The target is an archaeal DUF4258 domain-containing protein, and the sequence used here may be just one domain of it. The site is built around a leucine-rich stretch of helix, together with the strand that follows it, the N-terminus and a nearby patch of arginines.

Target sequence: MEIIYDSHASGRLAERADQLGISIDDALGRVKETLLLGNVSKSKRSRRNLVYCKYFHDNTSFFVVCKRRGRRILIKTVIIKEGRE

The binder was a nanobody (VHH), starting from this sequence: EVQLQASGGGFVQPGGSLRLSCAASGAIFGILNMGWFRQAPGKEREFVSAIAADDADFHYYADSVKGRFTISRDNSKNTVYLQMNSLRAEDTATYYCAWLIQDRSGEYRWYWGQGTQVTVSS

Backbone model:
């Protein structure tokens, strides 16, 4: 399984993680954890995208919007929110 | 409709090994992920390990078990395994398997098996 970030997605992830005091290595690990353990639903904006969601003990929630193509997962965006959702 | 059957628990001394199995059956229209969780008496359920159904190299372990436990799967048998080595008293818990499965409607849901007891004691 190859994880590929869309052209701006990794930069936005790093910026948002920094704002919340989460290192980029930790944030990347949380994306993988969210893809394996998160609840999943279909995206309202695009029926071919999935949204994985997982809550973490530091009171943050990760939403990973992605598209699956064979053995590749294309990360469209990662949304990090404070609080449980 | 979907049924998960976990097995392989037992009584073992510290330093010993056990292999847990969890087989899925019923109305399964797709499998994304499979995982193991555990719960000791008086504690909250905690994550142990997870693996992607379509890539054995896409897996994750809780820090407390890394290097001692190995998750694997056999998709031809719809089965996930947990090899537990170098067992410690703190590994004593009821172990649950959980699978992220697509149902007939196309929705993805986490299904949970009944637990299997692992007891590590002298």

All the structures and effects below were computed, so each verdict reflects a predicted interface and none comes from an experiment. Numbering is sequential along each chain, with no antibody scheme applied.

In the starting model, the nanobody met the target helix with Asn33 from CDR1, Ala50, Phe58 and His59 from CDR2, Trp110 from CDR3, and the framework residues Phe47 and Tyr60. Asp54 and Asp55 in CDR2 faced target Arg68 and Arg71, while Leu100 and Tyr108 in CDR3 lay against target Val40. Every swap was in the nanobody, and each mutant was built on and compared with the baseline, meaning the best design up to that point.

## Mutant 1: position 100

Leu100→Phe was predicted to be strongly deleterious. The CDR3 leucine had rested against target Val40, and with phenylalanine there the nanobody could not be placed reliably. Both side chains are hydrophobic, so the trouble may have been shape, since a broad, rigid ring needs different space from a branched aliphatic group.

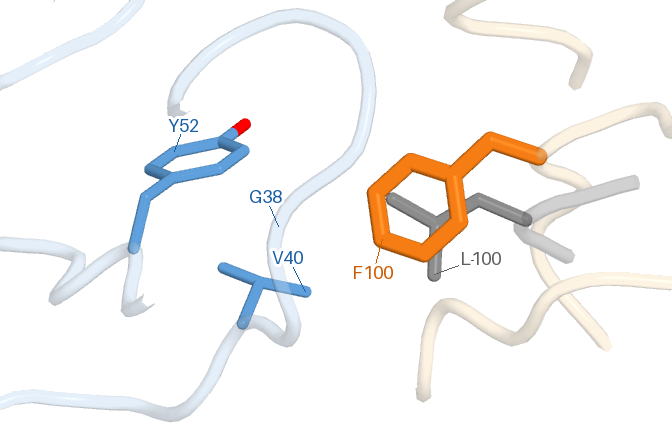
Leu100→Phe near target Gly38, Val40 and Tyr52, with the old side chain in gray, the new one in orange and target residues in blue. These views use one predicted model apiece and draw its polar contacts as dashes; the text goes by what most predictions agree on, which may be fewer bonds.

## Mutant 2: position 32

With Leu32→Trp, predicted affinity was much lower. This CDR1 leucine had only grazed target Tyr52 and Arg68, yet the mutant had no dependable binding mode. A light contact does not guarantee spare room, and the indole may simply have been too large.

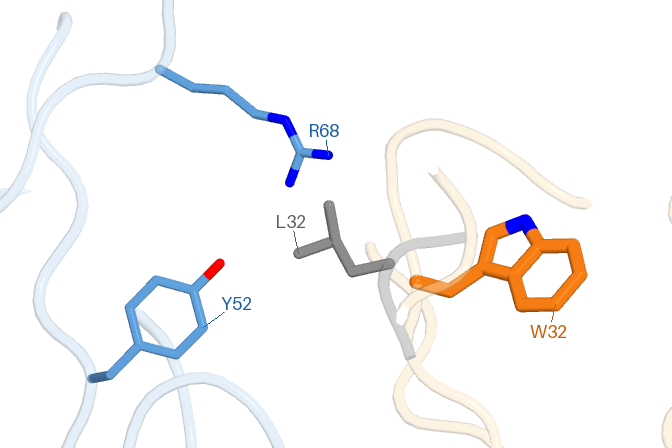
Leu32→Trp, overlaid on the baseline pose, beside target Tyr52 and Arg68.

## Mutant 3: positions 100 and 108

Leu100→Gln/Tyr108→Phe ranked far lower than the baseline. Both original residues had leaned on target Val40, and no trustworthy complex emerged after the change. Glutamine brings a polar amide to a nonpolar contact, while phenylalanine lacks the tyrosine hydroxyl, and either could have contributed.

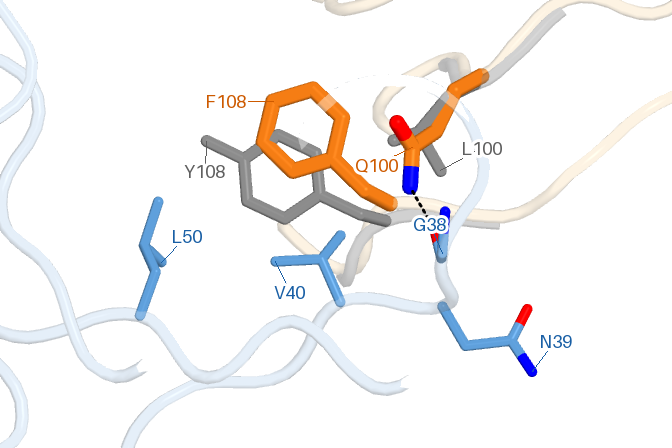
Leu100→Gln/Tyr108→Phe with target Gly38, Asn39, Val40 and Leu50.

## Mutant 4: positions 51 and 100

The predicted effect of Ile51→Met/Leu100→Glu was strongly negative. Ile51 in CDR2 had made only marginal contact with target Leu36, and Leu100 had covered target Val40. The mutant's placement was too uncertain to show new contacts. A carboxylate against valine would plausibly be costly, because it sheds water without gaining a polar partner, but the methionine was never tested alone.

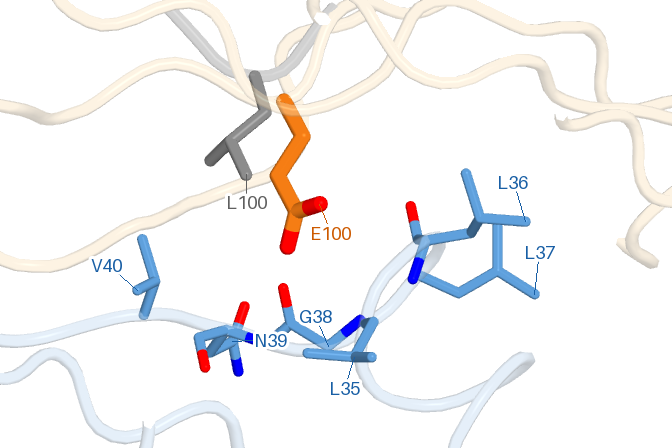
Leu100→Glu, superimposed on the baseline pose, with target residues Leu35 through Val40.

## Mutant 5: position 33

Asn33→Val was predicted to be very harmful. The asparagine had hydrogen-bonded to the backbone of target Leu35 and Leu36 while also lying against Leu36. Valine is close in size but has no side-chain group able to make those bonds, which may explain why the model no longer settled on a pose.

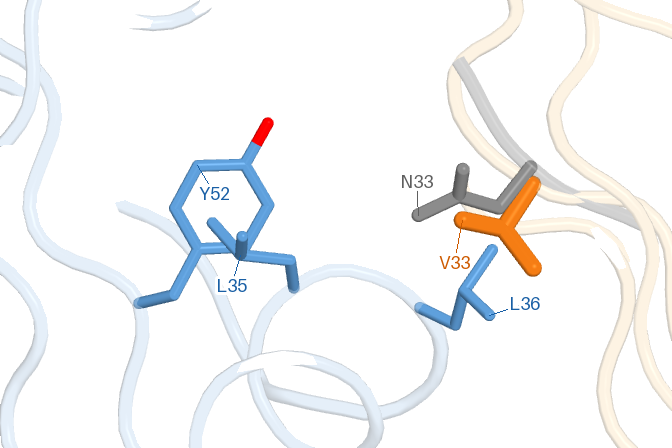
Asn33→Val, placed on the baseline pose, near target Leu35, Leu36 and Tyr52.

## Mutant 6: position 108

Tyr108→Asn gave much lower predicted affinity. The tyrosine had sat against target Val40, and the mutant could not be positioned with confidence. A short, polar amide probably cannot supply the reach or nonpolar surface of an aromatic ring.

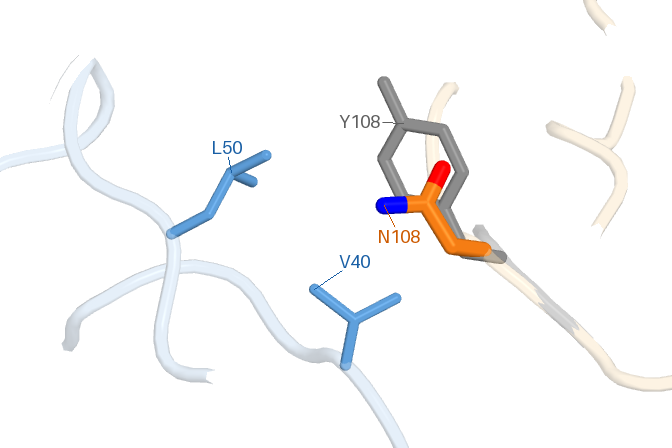
Tyr108→Asn, overlaid on the baseline pose, with target Val40 and Leu50.

## Mutant 7: positions 33 and 108

Asn33→Ser/Tyr108→Leu ranked far lower, leaving the starting design as the baseline. The swaps altered both the residue bonded to the backbone of target Leu35 and Leu36 and a partner of target Val40, and the resulting pose was unreliable. Serine may have been too short, leucine may have been a poor substitute for the ring, or both.

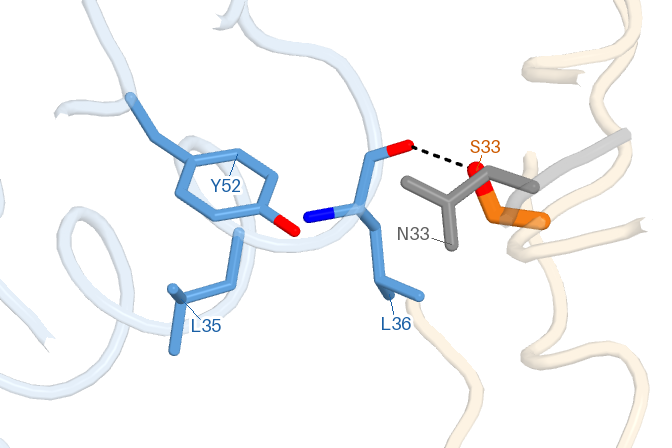
Asn33→Ser beside target Leu35, Leu36 and Tyr52.

## Mutant 8: positions 51 and 54

Ile51→Val/Asp54→Val was predicted to be strongly beneficial and became the new baseline. Position 51 brushed target Leu36 both before and after. Asp54 had formed a salt bridge with target Arg68 and a backbone hydrogen bond to target Arg71, whereas Val54 lay against target Met1. Elsewhere, the nanobody's Asp55 gained packing against Arg71, and its Ala50 eased away from target Leu37.

One reading is that a nonpolar contact with methionine was worth more than the salt bridge, as charge pairs near solvent often contribute little. The two swaps came together, however, so neither can take the credit alone.

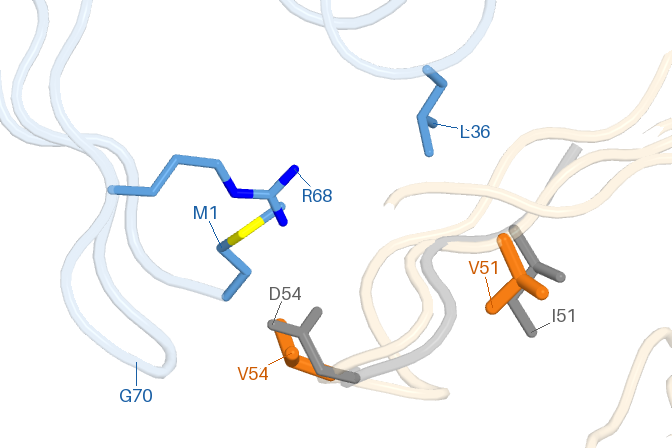
Ile51→Val/Asp54→Val with target Met1, Leu36, Arg68 and Gly70.

## Mutant 9: position 100

For Leu100→Trp, predicted affinity was much lower than for the new baseline. Where leucine had contacted target Val40, tryptophan left no convincing complex to inspect. Along with the phenylalanine result, this suggests that the spot has little tolerance for aromatic bulk.

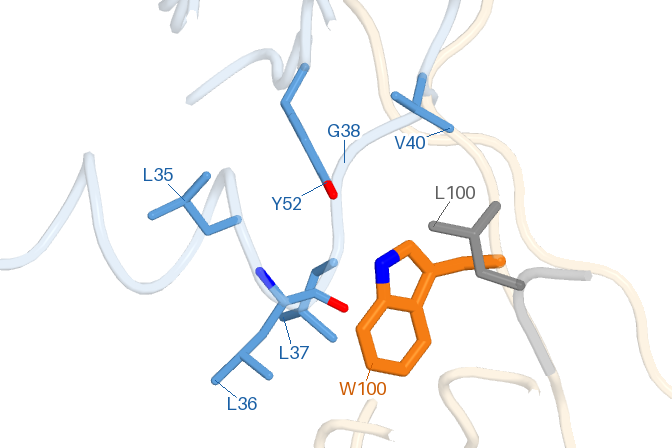
Leu100→Trp, superimposed on the baseline pose, among target Leu35 through Gly38, Val40 and Tyr52.

## Mutant 10: positions 58 and 59

Phe58→Asp/His59→Trp had a strongly negative predicted effect. Phe58 had nestled among target Met1, Ile3, Lys32, Leu35 and Leu36, and the backbone of His59 had hydrogen-bonded to target Lys32. The mutant lacked a well-defined pose. Putting a small, charged residue into that largely hydrophobic patch is a likely cause, though the added tryptophan may also have interfered.

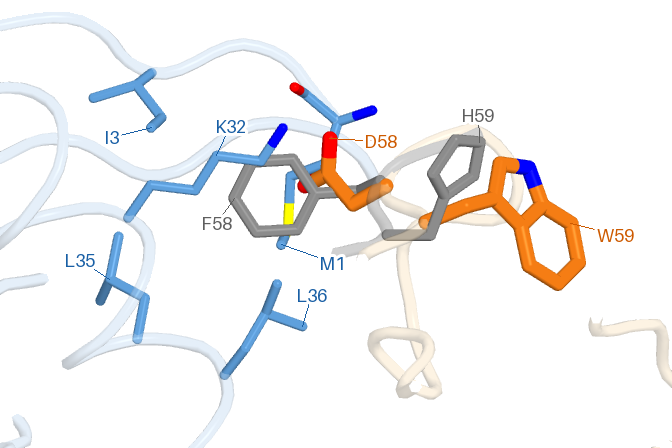
Phe58→Asp/His59→Trp, placed on the baseline pose, with target Met1, Ile3, Lys32, Leu35 and Leu36.

## Mutant 11: position 102

Gln102→Lys was predicted to be harmful. The CDR3 glutamine had just reached target Lys42, while the new lysine kept no consistent contact with the target. Repulsion between the two positive charges is a reasonable guess, since there was so little direct contact to lose.

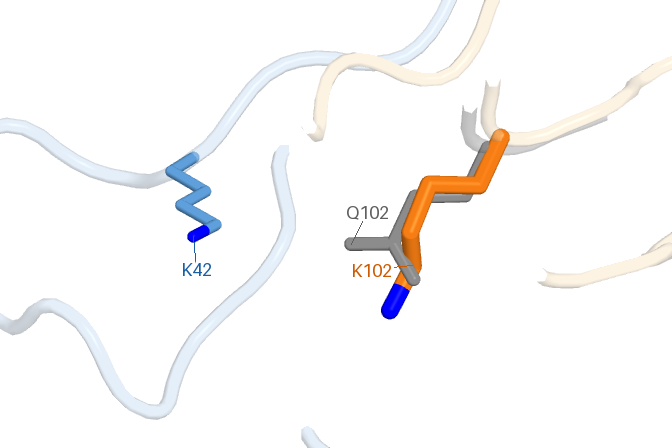
Gln102→Lys and target Lys42.

## Mutant 12: positions 51 and 106

Val51→Ile/Gly106→Asp ranked lower than the baseline. The restored isoleucine skimmed target Leu36 just as valine had. In CDR3, Asp106 formed a salt bridge with target Lys42, which glycine had hardly touched.

These contacts do not explain the drop. Valine may be preferable at 51, or the loop may need the conformational freedom of a small residue at 106 or tolerate aspartate poorly. Either way, a new salt bridge did not ensure a higher rank.

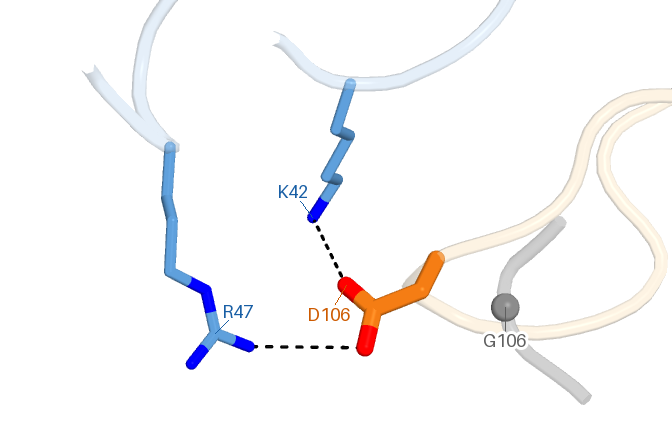
Gly106→Asp with target Lys42 and Arg47.

## Mutant 13: position 50

Ala50→Val was predicted to be helpful and was carried forward alongside Val51 and Val54. In the baseline, this CDR2 alanine made only glancing contact with target Leu37, whereas valine packed against both Leu36 and Leu37. Its extra methyl groups probably filled a small gap over the hydrophobic face of the helix. As this was a single swap, the gain can be assigned to it.

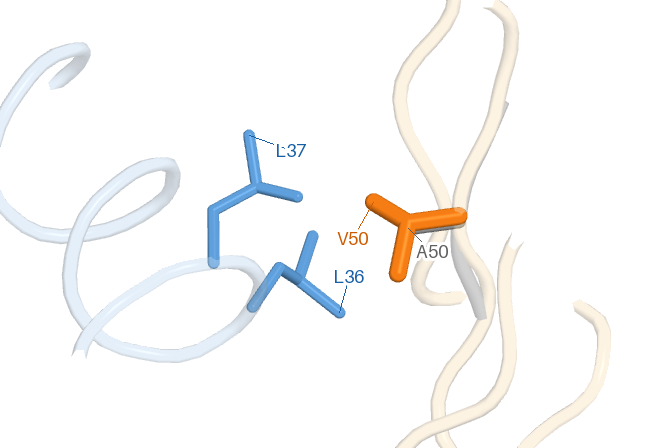
Ala50→Val beside target Leu36 and Leu37.

## Mutant 14: position 106

Gly106→Gln was predicted to be neutral and was not kept. Like glycine, glutamine only grazed target Lys42. Glycine therefore seems dispensable here, although the longer side chain found nothing useful to do.

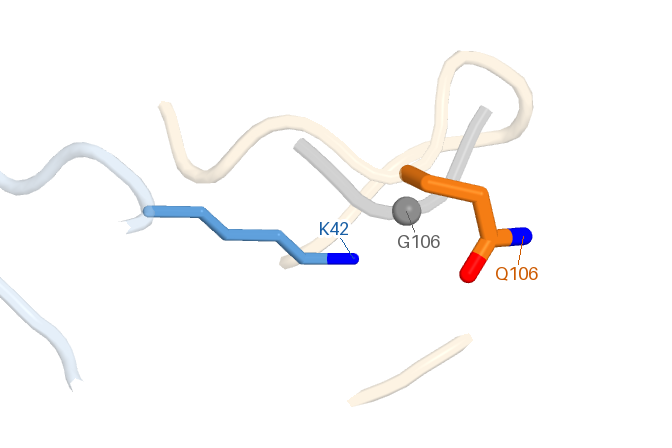
Gly106→Gln and target Lys42.

## Mutant 15: positions 33 and 106

Predicted affinity was far lower for Asn33→Arg/Gly106→Leu. Asn33 had been bonded to the backbone of target Leu35 and Leu36, while Gly106 was only at the fringe of target Lys42. No reliable pose remained. The long, charged arginine is the likelier culprit, given that position 106 had accepted glutamine, but this pair cannot establish that.

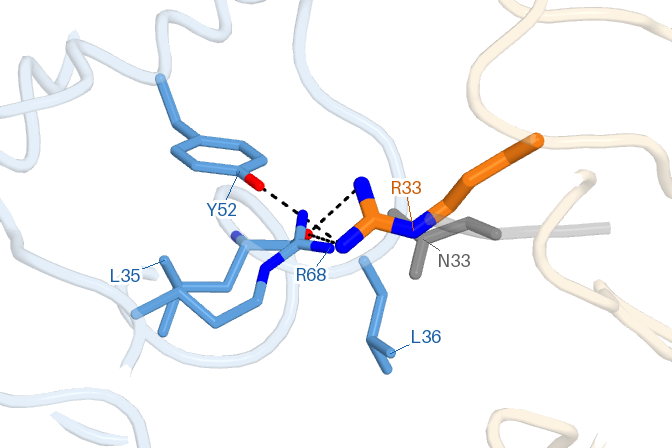
Asn33→Arg with target Leu35, Leu36, Tyr52 and Arg68.

## Mutant 16: position 33

Asn33→Tyr was predicted to be highly deleterious, and the nanobody's placement became uncertain. Tyrosine can form hydrogen bonds, but its hydroxyl sits at the far end of a large ring. It probably could not reproduce the close approach of the asparagine amide to the backbone of target Leu35 and Leu36.

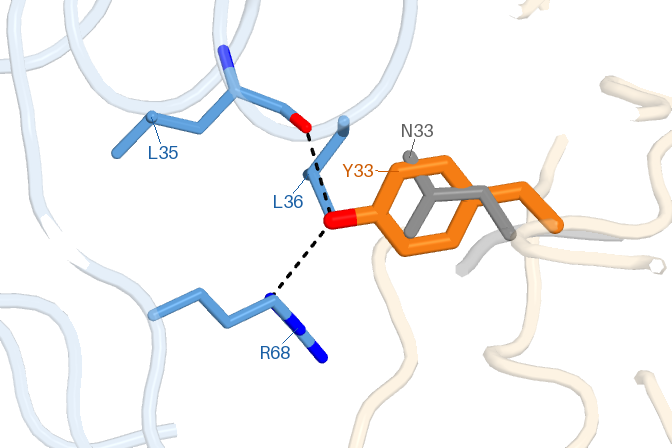
Asn33→Tyr near target Leu35, Leu36 and Arg68.

## Mutant 17: positions 32 and 54

Leu32→Gly/Val54→Gly ranked much lower. In the current baseline, Leu32 rested on target Arg68, and Val54 lay against target Met1 and Arg71, with a backbone hydrogen bond to the latter. The double glycine mutant gave no credible complex. Lost packing and floppier CDR1 and CDR2 loops are both plausible reasons, and the share of each position is unknown.

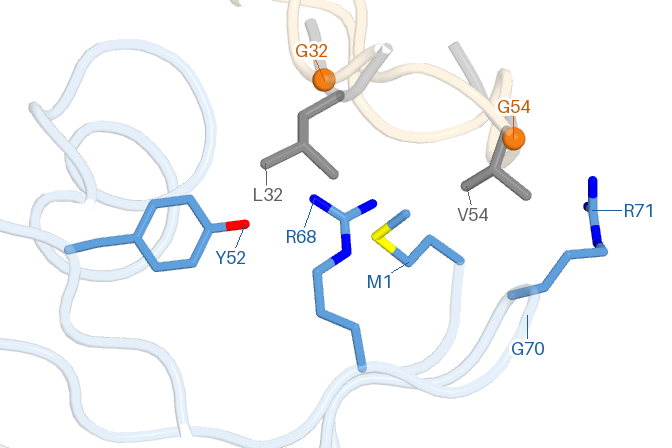
Leu32→Gly/Val54→Gly, overlaid on the baseline pose, with target Met1, Tyr52, Arg68, Gly70 and Arg71.

## Mutant 18: positions 55 and 58

The predicted effect of Asp55→Tyr/Phe58→Tyr was sharply negative. Asp55 had hydrogen-bonded to the backbone of target Met1 and formed a salt bridge with target Arg71, packing against both. Phe58 had occupied the patch between the target's N-terminus and helix. Without a dependable mutant pose, the cause can only be inferred: the lost charge or added bulk at 55, a hydroxyl forced into nonpolar surroundings at 58, or some combination.

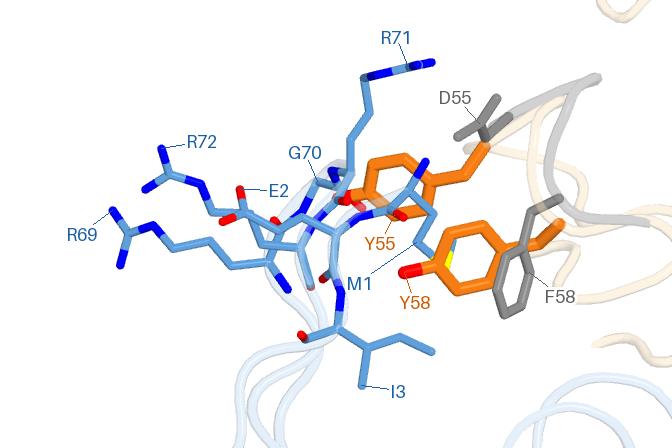
Asp55→Tyr/Phe58→Tyr, superimposed on the baseline pose, with target Met1 through Ile3 and Arg69 through Arg72.

## Mutant 19: positions 33 and 100

Asn33→Ser/Leu100→Ile was predicted to be very harmful. The original residues had engaged the backbone of target Leu35 and Leu36 and the side chain of target Val40, and the mutant's binding mode was left unresolved. Both swaps look conservative, but serine has less reach than asparagine, and isoleucine branches closer to the backbone than leucine. Either difference might spoil a snug fit.

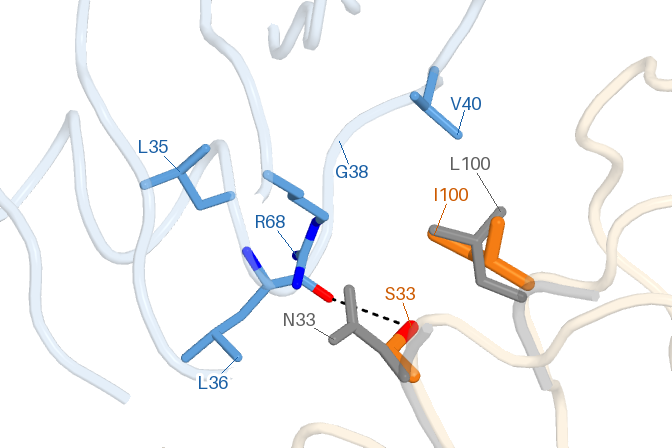
Asn33→Ser/Leu100→Ile with target Leu35, Leu36, Gly38, Val40 and Arg68.

## The resulting design and what the predictions favor

The best design was mutant 13, which carried Ala50→Val/Ile51→Val/Asp54→Val and ranked far higher than the start. Its interface was predicted with moderate confidence, and whether it really binds is unknown.

Final sequence: EVQLQASGGGFVQPGGSLRLSCAASGAIFGILNMGWFRQAPGKEREFVSVVAAVDADFHYYADSVKGRFTISRDNSKNTVYLQMNSLRAEDTATYYCAWLIQDRSGEYRWYWGQGTQVTVSS

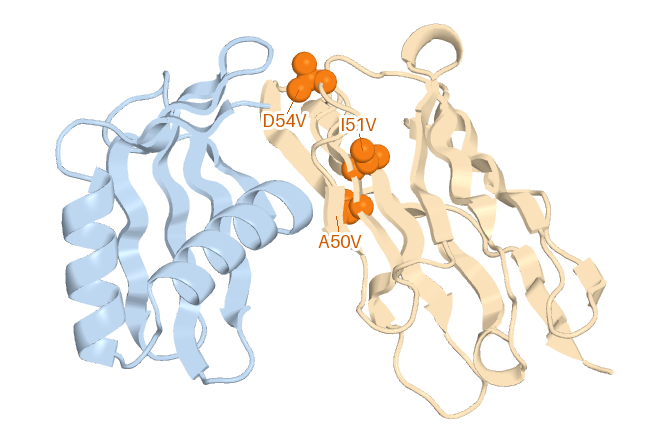
The whole final complex, with the target in pale blue, the nanobody in pale orange and its changed side chains, Val50, Val51 and Val54, as orange spheres.

The predictions favor a binder that covers the target's leucine-rich helix with closely fitted nonpolar side chains. That means Phe58 in the patch running from target Met1 and Ile3 to Leu35 and Leu36, Val50 over target Leu36 and Leu37, and Phe47 and Trp110 against Leu37, although those last two were never varied. The gains came from valines in CDR2, at 50 alone and at 51 and 54 as a pair.

Around that core, the predictions favor a compact amide, Asn33, to bond with the helix backbone, and Leu100 with an aromatic Tyr108 against target Val40. Every mutant that changed one of these ranked far lower. An acidic Asp55 facing target Arg71 and a medium-sized Leu32 against target Arg68 also look worth keeping, though Asp55, like Phe58, was only changed in combination.

The things to avoid are aromatic bulk at binder positions 32, 33 and 100, polar replacements at the nonpolar contacts, trimming 32 and 54 together to glycine, and a lysine at 102 near target Lys42. On this surface, the predictions favor modest improvements in hydrophobic fit that leave the hydrogen bonds to the helix backbone intact.